The target is a DUF2591 domain-containing protein from Rhizobium, and the sequence used here may be just one domain of it. Its binding site spans a strand, nearby helices and the loops around them.

Target sequence: MNIVDVIKDLNSANEGTRVLDEQLAQLLGWARRTKSLSDVSKGEKKAKEPWHSGDSPDPRKVPFYTSNLGHAFQFAEELCPRARLGSSWEDRRGSARINDDRYVQAATPQIALCIAALMTAMRGGLFSQPSS

Starting minibinder, 85 residues: QSFFDDLNDEDMKRILEAFKEISDFFKTYTKYRVWFEYFPRTGEIIIEIYDPDRNKIADAKIDLKGSPKELHEIVKKMKEKVAKQ

In silico complex, binder last:
Amino acid sequence: MNIVDVIKDLNSANEGTRVLDEQLAQLLGWARRTKSLSDVSKGEKKAKEPWHSGDSPDPRKVPFYTSNLGHAFQFAEELCPRARLGSSWEDRRGSARINDDRYVQAATPQIALCIAALMTAMRGGLFSQPSS
Amino acid sequence: QSFFDDLNDEDMKRILEAFKEISDFFKTYTKYRVWFEYFPRTGEIIIEIYDPDRNKIADAKIDLKGSPKELHEIVKKMKEKVAKQ
């Protein structure tokens, strides 16, 4: 998955979606839960909670990053810890700014904040090879 | 260290609900602007509201460690001020 493609999808979105939320979670290190040996023994066809965060084995729901402003602030804080985080509704669009970076515009404040966090993290070297 | 790391779960929930509440309100009051800013080094949140002519008509500065309950009352008062315009 390419961070630039996620930013393009966020920029073109008119509203938040679970697909976008899952893409953002993957960038934070979330992974789909594979079937456990216990699930196979019981004949289960799919994992009960399909995601987990980082190295934790516990299943978790992906937050609603692109449709809930509070969850978007959590995304931005996790990706850009200690950053000053700003977001707004302005002229029927959302905007966001992290620290003294350029303002980012999107359909909603939560989408704008997610984009701003990704762009700031790229400049900070978190995704060190942006041309890949 | 992030201010969010120091909040208990209930206070975090209140903060996130307040952000959602005022953002949802301004989704329908489209000629107004609302700005939220979080300052992690001090744990402060600033909320500013601007009218259609870009005049600031309300603001608040909240120390979330001290008074997370006050955020909801501030949001309520800001919504009322806009509704009276």

The target's strand runs from Leu85 to Glu90 and includes Trp89. Leu69, Phe73 and Glu77 lie on a helix, while Arg84, Asp91 and Arg92 sit in loops. The binder meets this site with its first helix, its first strand and several loops. Each round makes substitutions in the current lead, which is initially the starting design. All structures and binding effects here are model predictions, so experiments might show something different.

## Round 1: Lys27→Leu

The Lys27→Leu mutant is predicted to bind the target far less avidly than the current lead. Lys27, on the binder's first helix, rests against the target's Trp89, and leucine does too. However, the binder's Ser23 loses its hydrogen bonds to Trp89, and Phe26 loses contact with it. A branched side chain may suit this spot less well than lysine's flexible one, unsettling its neighbours. Lys27 stays.

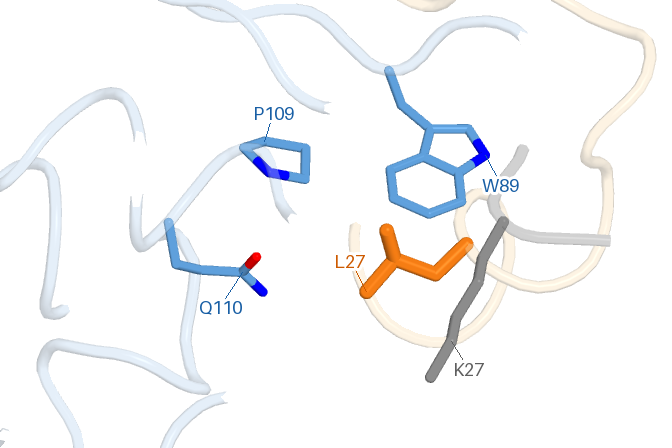
Lys27→Leu beside Trp89, Pro109 and Gln110, with the old side chain in gray, the new one in orange and the target's residues in blue. In every panel, a dashed line is a polar contact in that particular model; the text goes by what most predictions agree on, which may be fewer bonds.

## Round 2: Thr30→Ile and Tyr32→Leu

With Thr30→Ile and Tyr32→Leu in place, the binder is expected to underperform the current lead by a wide margin. Both loop positions keep their contacts: residue 30 lies against the target's Arg92, and residue 32 only grazes Trp89. The binder's Val34, though, no longer leans on Trp89. Removing two hydroxyl-bearing side chains might reshape the loop, but neither substitution can be singled out. Both are dropped.

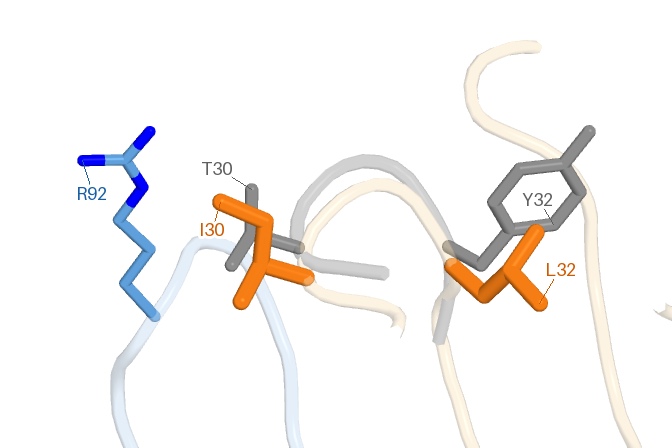
Thr30→Ile and Tyr32→Leu, shown with the target's Arg92.

## Round 3: Trp35→Phe

Here the binder carries Trp35→Phe, which is predicted to outperform the current lead in binding the target. On the binder's first strand, tryptophan spreads over the target's Gly86, Ser87, Ser88 and Tyr103, whereas phenylalanine touches Ser88 and Glu90.

Nearby charges rearrange: the binder's Arg33 and Arg54 lose their salt bridges to Glu90, and Arg33 gains one to Asp91. The binder's Phe4 also reaches the target's Gln74, while Pro40 leaves Arg84. The smaller ring may let the strands settle together more comfortably, despite covering less surface. This variant becomes the current lead.

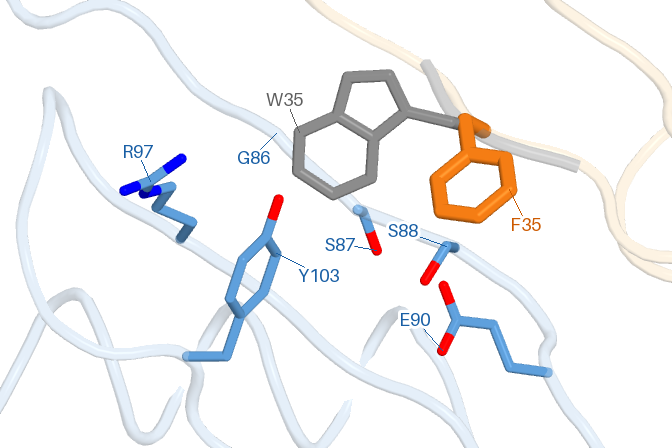
Trp35→Phe among the target's Gly86, Ser87, Ser88, Glu90, Arg97 and Tyr103.

## Round 4: Leu16→Phe

The Leu16→Phe mutant should, by prediction, bind more avidly than the current lead. Both side chains extend from the binder's first helix to the target's Gly70 and His71. Glycine has no side chain, so it leaves a patch of exposed backbone that a broad, flat ring plausibly covers better than leucine. The binder's Ser2 and Tyr38 lose some close contact with the target's Glu77, at no net cost. Phe16 is carried forward.

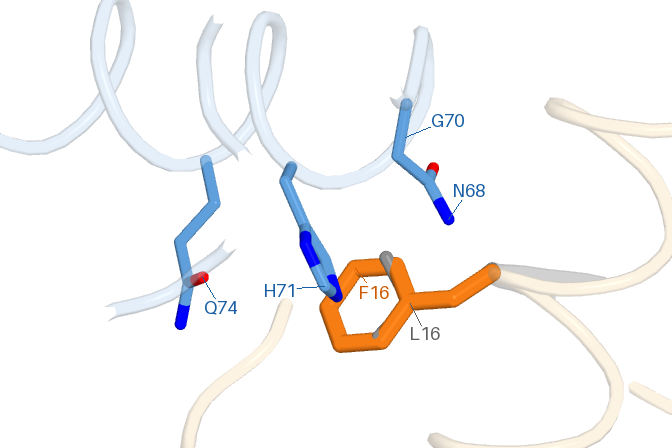
Leu16→Phe near the target's Asn68, Gly70, His71 and Gln74.

## Round 5: Pro40→Ile

With Pro40→Ile in place, the binder falls far short of the current lead in predicted binding. Pro40 sits in the loop after the binder's first strand and only brushes the target's Ala83, yet the isoleucine variant cannot be placed reliably on the target. Proline restricts the backbone, so its value may lie in shaping the loop more than in direct contact. Pro40 is retained.

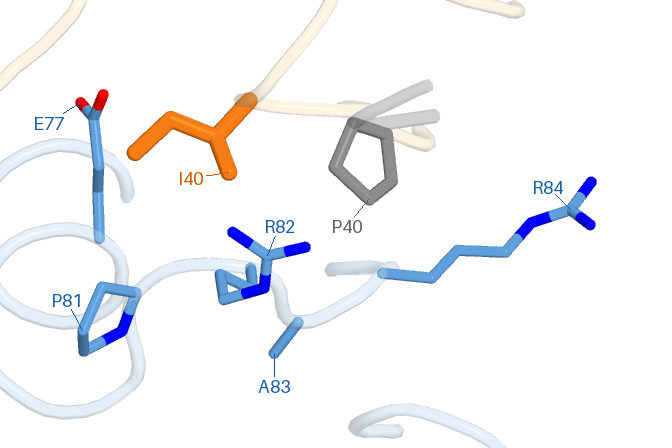
Pro40→Ile next to the target's Glu77 and the stretch from Pro81 to Arg84.

## Round 6: Ser23→Asn

This binder carries Ser23→Asn and is expected to bind less well than the current lead. Ser23, on the first helix, touches the target's Leu69 and hydrogen-bonds to Trp89. Asparagine keeps these interactions, presses against Trp89 and adds a hydrogen bond to Gln110. Elsewhere, the binder's Tyr38 gains a hydrogen bond to Glu77, while Lys20 leaves Asn68.

The contacts alone do not explain the decline, though the larger amide may crowd a space suited to serine. Ser23 stays.

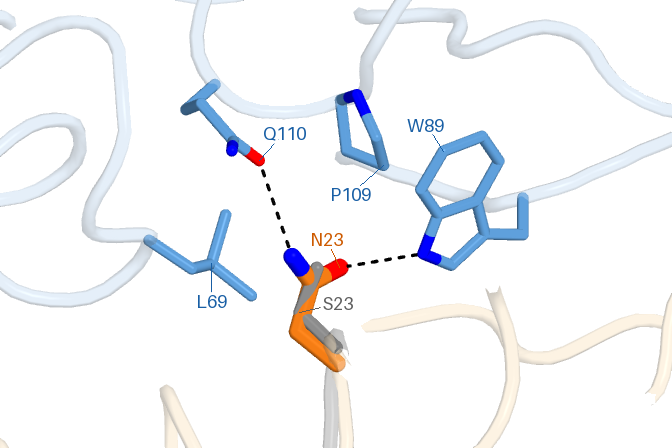
Ser23→Asn amid the target's Leu69, Trp89, Pro109 and Gln110.

## Round 7: Glu37→Leu

The Glu37→Leu mutant is predicted to bind much less avidly than the current lead. From the binder's first strand, Glu37 lies along the target's Arg84 and forms a salt bridge with it. Leucine cannot pair with that positive charge, and the model finds no dependable binding arrangement. The charge pair probably helps anchor the strand, and Glu37 is kept.

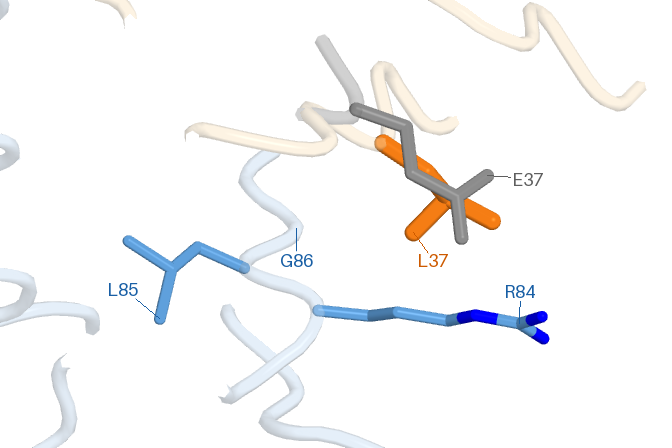
Glu37→Leu opposite the target's Arg84, Leu85 and Gly86.

## Round 8: Pro40→Lys

With Pro40→Lys in place, the binder is computed to underperform the current lead. Where proline skims the target's Ala83, lysine reaches Glu77 and forms a salt bridge. Meanwhile, the binder's Ser2 and the backbone of Phe3 lose their hydrogen bonds to that glutamate, and Phe26 parts from Trp89.

Lysine may be displacing the existing partners of Glu77. Like isoleucine, it also gives up proline's rigidity, a possible common cause of both setbacks. The lead is unchanged.

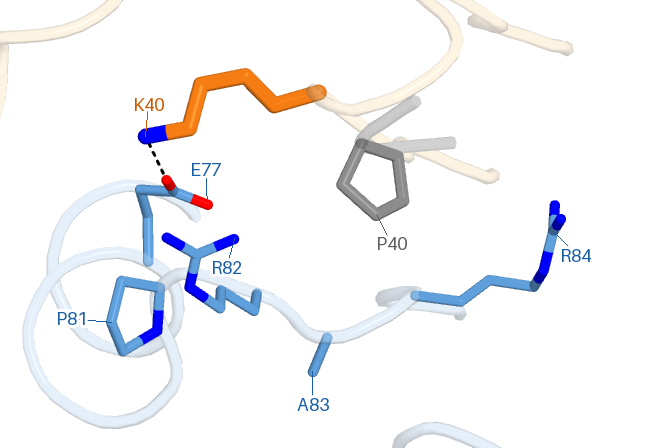
Pro40→Lys with the target's Glu77, Pro81, Arg82, Ala83 and Arg84.

## Round 9: Phe36→His

Next is the binder carrying Phe36→His, which trails the current lead by a large margin in modelled binding. Phe36, on the first strand, nestles against the target's Leu69 and Phe73, while its backbone pairs with Ser87. Histidine preserves all this and adds hydrogen bonds to Ser87. These probably fail to repay the cost of burying a polar ring against a hydrophobic patch. Phe36 remains.

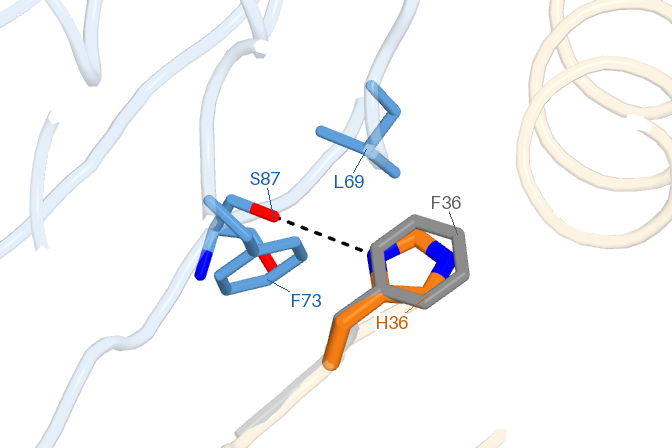
Phe36→His facing the target's Leu69, Phe73 and Ser87.

## Round 10: Thr30→Lys

The Thr30→Lys mutant is expected to bind less avidly than the current lead. In the lead, this loop threonine touches the target's Arg92 and hydrogen-bonds to it. Lysine keeps the contact but replaces the hydrogen bond with a nearby positive charge, which likely repels the arginine. The isoleucine in round 2 also lacked threonine's hydroxyl, although it came with another substitution. Thr30 stays.

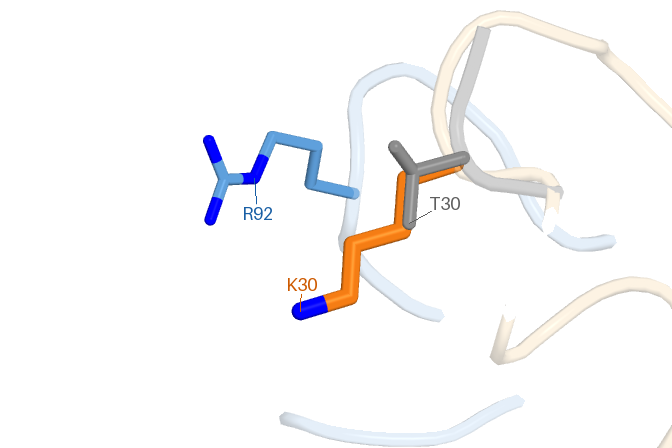
Thr30→Lys alongside the target's Arg92.

## Round 11: Phe26→Leu

With Phe26→Leu in place, predicted binding is far poorer than that of the current lead. Phe26 projects from the binder's first helix onto the target's Trp89, and the leucine variant yields no trustworthy model of the complex. Leucine is hydrophobic but smaller and not aromatic, which suggests that the ring is needed to meet the tryptophan or to support the binder's own fold. Phe26 is kept.

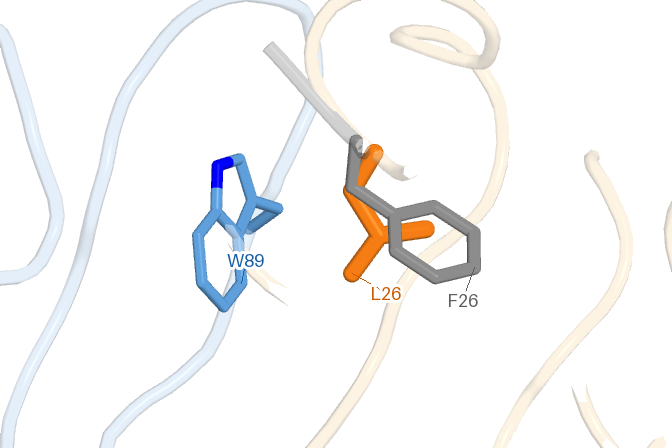
Phe26→Leu beside the target's Trp89.

## Round 12: Ser2→Thr and Val34→Ile

Carrying Ser2→Thr and Val34→Ile, the binder is predicted to outperform the current lead. Near its N-terminus, Ser2 hydrogen-bonds to the target's Glu77, whereas threonine rests against Glu77 and Glu78. On the first strand, isoleucine keeps valine's backbone pairing and side-chain contact with Trp89.

Elsewhere, the binder's Phe16 gains a backbone hydrogen bond to Asn68 as Lys20 leaves it, Tyr38 hydrogen-bonds to Glu77, and Ile45 reaches Phe73. Each substitution adds one carbon and may tighten the fit, but their contributions cannot be separated. Both enter the current lead.

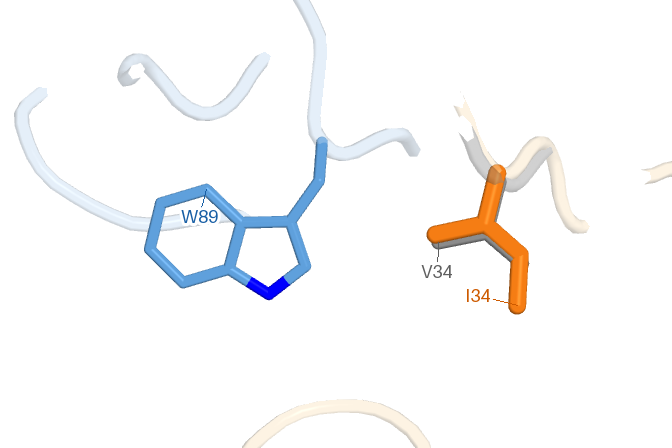
Val34→Ile next to the target's Trp89.

## Round 13: Phe36→Tyr and Glu37→Asp

The Phe36→Tyr, Glu37→Asp double mutant should bind less avidly than the current lead, according to the model. Tyrosine keeps the contacts with the target's Leu69 and Phe73 and the backbone pairing with Ser87, which it now also leans against. Aspartate preserves the salt bridge to Arg84.

With no partner lost, the cause is unclear. A hydroxyl near the hydrophobic patch or the acid's shorter reach could be responsible. Neither substitution is adopted.

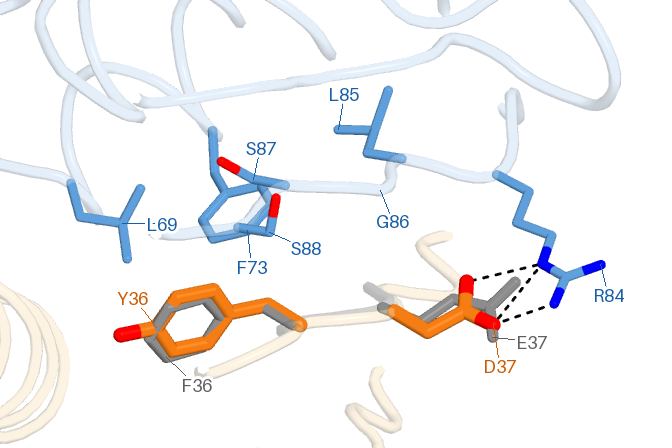
Phe36→Tyr and Glu37→Asp with the target's Leu69, Phe73 and residues Arg84 to Ser88.

## Round 14: Phe4→Tyr

With Phe4→Tyr in place, the binder is expected to underperform the current lead severely. Phe4, in the N-terminal loop, lies against the target's Phe73 and Gln74. Tyrosine adds only a hydroxyl, yet its binding position becomes uncertain. The ring's tip may have no room for that group, or no partner for it. Phe4 stays.

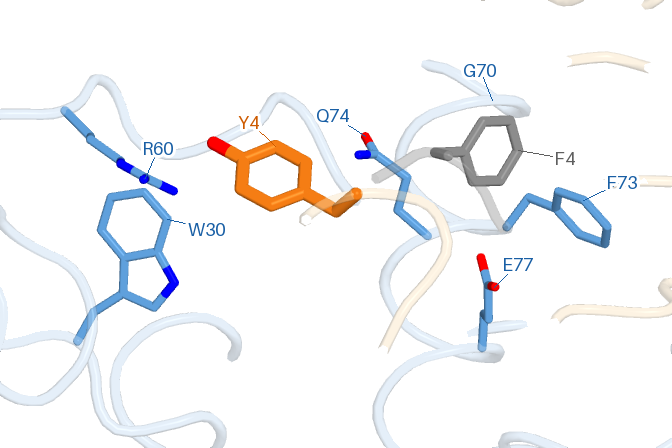
Phe4→Tyr near the target's Trp30, Arg60, Gly70, Phe73, Gln74 and Glu77.

## Round 15: Phe36→Met

Here the binder carries Phe36→Met, and its predicted binding lags far behind that of the current lead. Methionine touches the target's Leu69 and Ser87 and keeps the backbone pairing, but loses Phe73. The binder's Ser23 also loses its hold on Leu69 and Trp89, although Phe26 gains a backbone hydrogen bond to Trp89.

Taken with histidine and tyrosine, this suggests that position 36 needs to be both aromatic and nonpolar. The lead keeps Phe36.

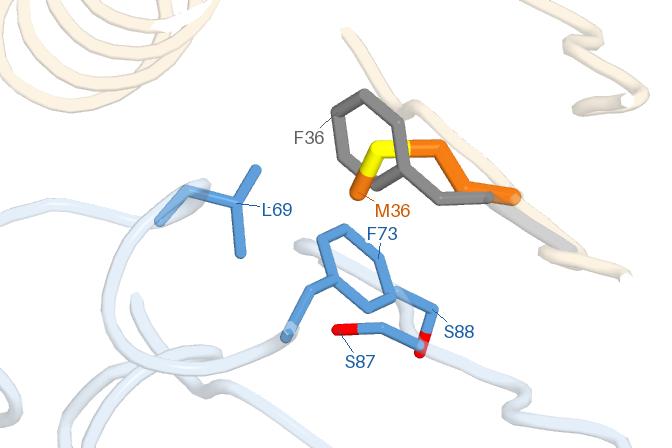
Phe36→Met by the target's Leu69, Phe73, Ser87 and Ser88.

## Round 16: Arg33→Asp and Phe39→Tyr

The Arg33→Asp, Phe39→Tyr double mutant is computed to bind far less avidly than the current lead. Arg33, on the binder's first strand, forms salt bridges with the target's Glu90 and Asp91. Aspartate loses these and puts a negative charge near Glu90, though it hydrogen-bonds to the backbone of Asp91. Residue 39 lies against Arg84 with either ring.

New contacts with the target's Glu77 and Arg82 do not compensate. Charge reversal is the likelier cause, but it is not tested alone. Both substitutions are discarded.

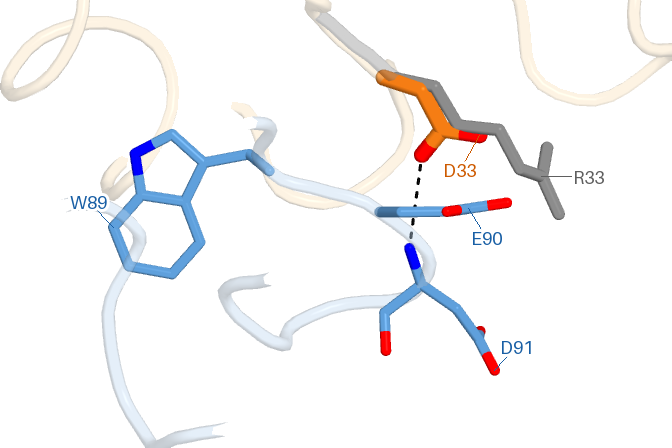
Arg33→Asp near the target's Trp89, Glu90 and Asp91.

## Round 17: Lys27→Glu and Thr30→Arg

With Lys27→Glu and Thr30→Arg in place, the binder falls well below the current lead in predicted binding, by a large margin. In the lead, Lys27 meets the target's Trp89 and Thr30 meets Arg92, but the variant has no credible placement.

Arginine could repel Arg92, as lysine seemed to, while glutamate, like leucine, lacks lysine's long, positively charged side chain beside the tryptophan. Either or both may matter, and neither is kept.

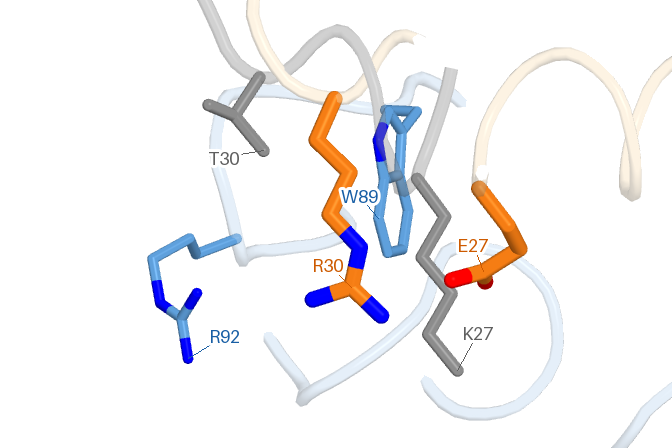
Lys27→Glu and Thr30→Arg with the target's Trp89 and Arg92.

## Round 18: Tyr38→Ile

This binder, carrying Tyr38→Ile, is expected to bind far less well than the current lead. Tyr38, on the first strand, touches the target's Phe73 and Leu85, hydrogen-bonds to Glu77 and pairs with the backbone of Leu85. With isoleucine, the model cannot settle on a complex. Losing both ring and hydroxyl probably removes a link to the target's helix. Tyr38 is retained.

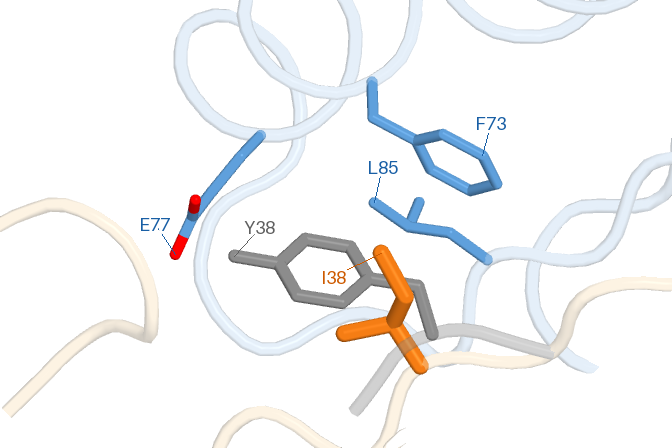
Tyr38→Ile among the target's Phe73, Glu77 and Leu85.

## What the predictions favor

The best design overall comes from round 12 and combines Ser2→Thr, Leu16→Phe, Val34→Ile and Trp35→Phe. It is predicted to bind far better than the starting design, and its interface is modelled with confidence.

Final sequence: QTFFDDLNDEDMKRIFEAFKEISDFFKTYTKYRIFFEYFPRTGEIIIEIYDPDRNKIADAKIDLKGSPKELHEIVKKMKEKVAKQ

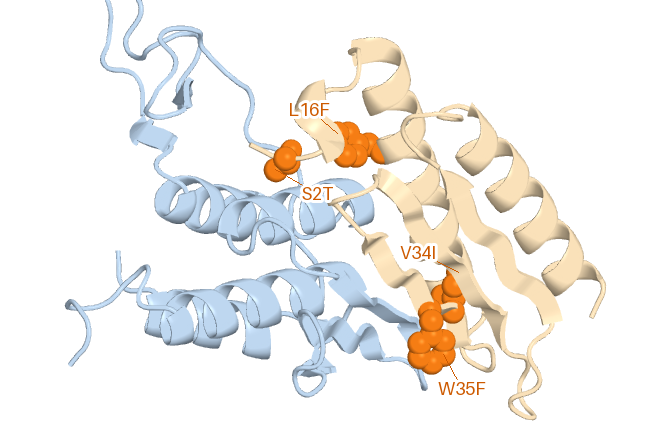
The whole final complex, with the target in pale blue, the binder in pale orange and side chains that differ from the start as orange spheres.

The predictions favor a binder strand whose residues 34, 36 and 38 pair with the backbone of the target's Trp89, Ser87 and Leu85. Around the target's Phe73, they favor aromatic side chains: phenylalanine at binder positions 4 and 36, and tyrosine at 38, where it also reaches Glu77. Phenylalanine is preferred to leucine at 16, over Gly70, and to tryptophan at 35.

The target's Trp89 is best served by the binder's small, polar Ser23, aromatic Phe26 and long Lys27. Ile34 joins them, though its benefit is seen only together with Thr2. Charges should complement the target, with the binder's Glu37 facing Arg84, Arg33 facing Glu90 and Asp91, and neutral Thr30 beside Arg92. Proline is favored in the loop at 40.

The models argue against placing like charges together, removing the rings at 26, 36 or 38, and making those at 4 or 36 more polar. They also caution against choosing a substitution just for an added hydrogen bond or salt bridge, since such gains at positions 23, 36 and 40 all come with weaker predicted binding.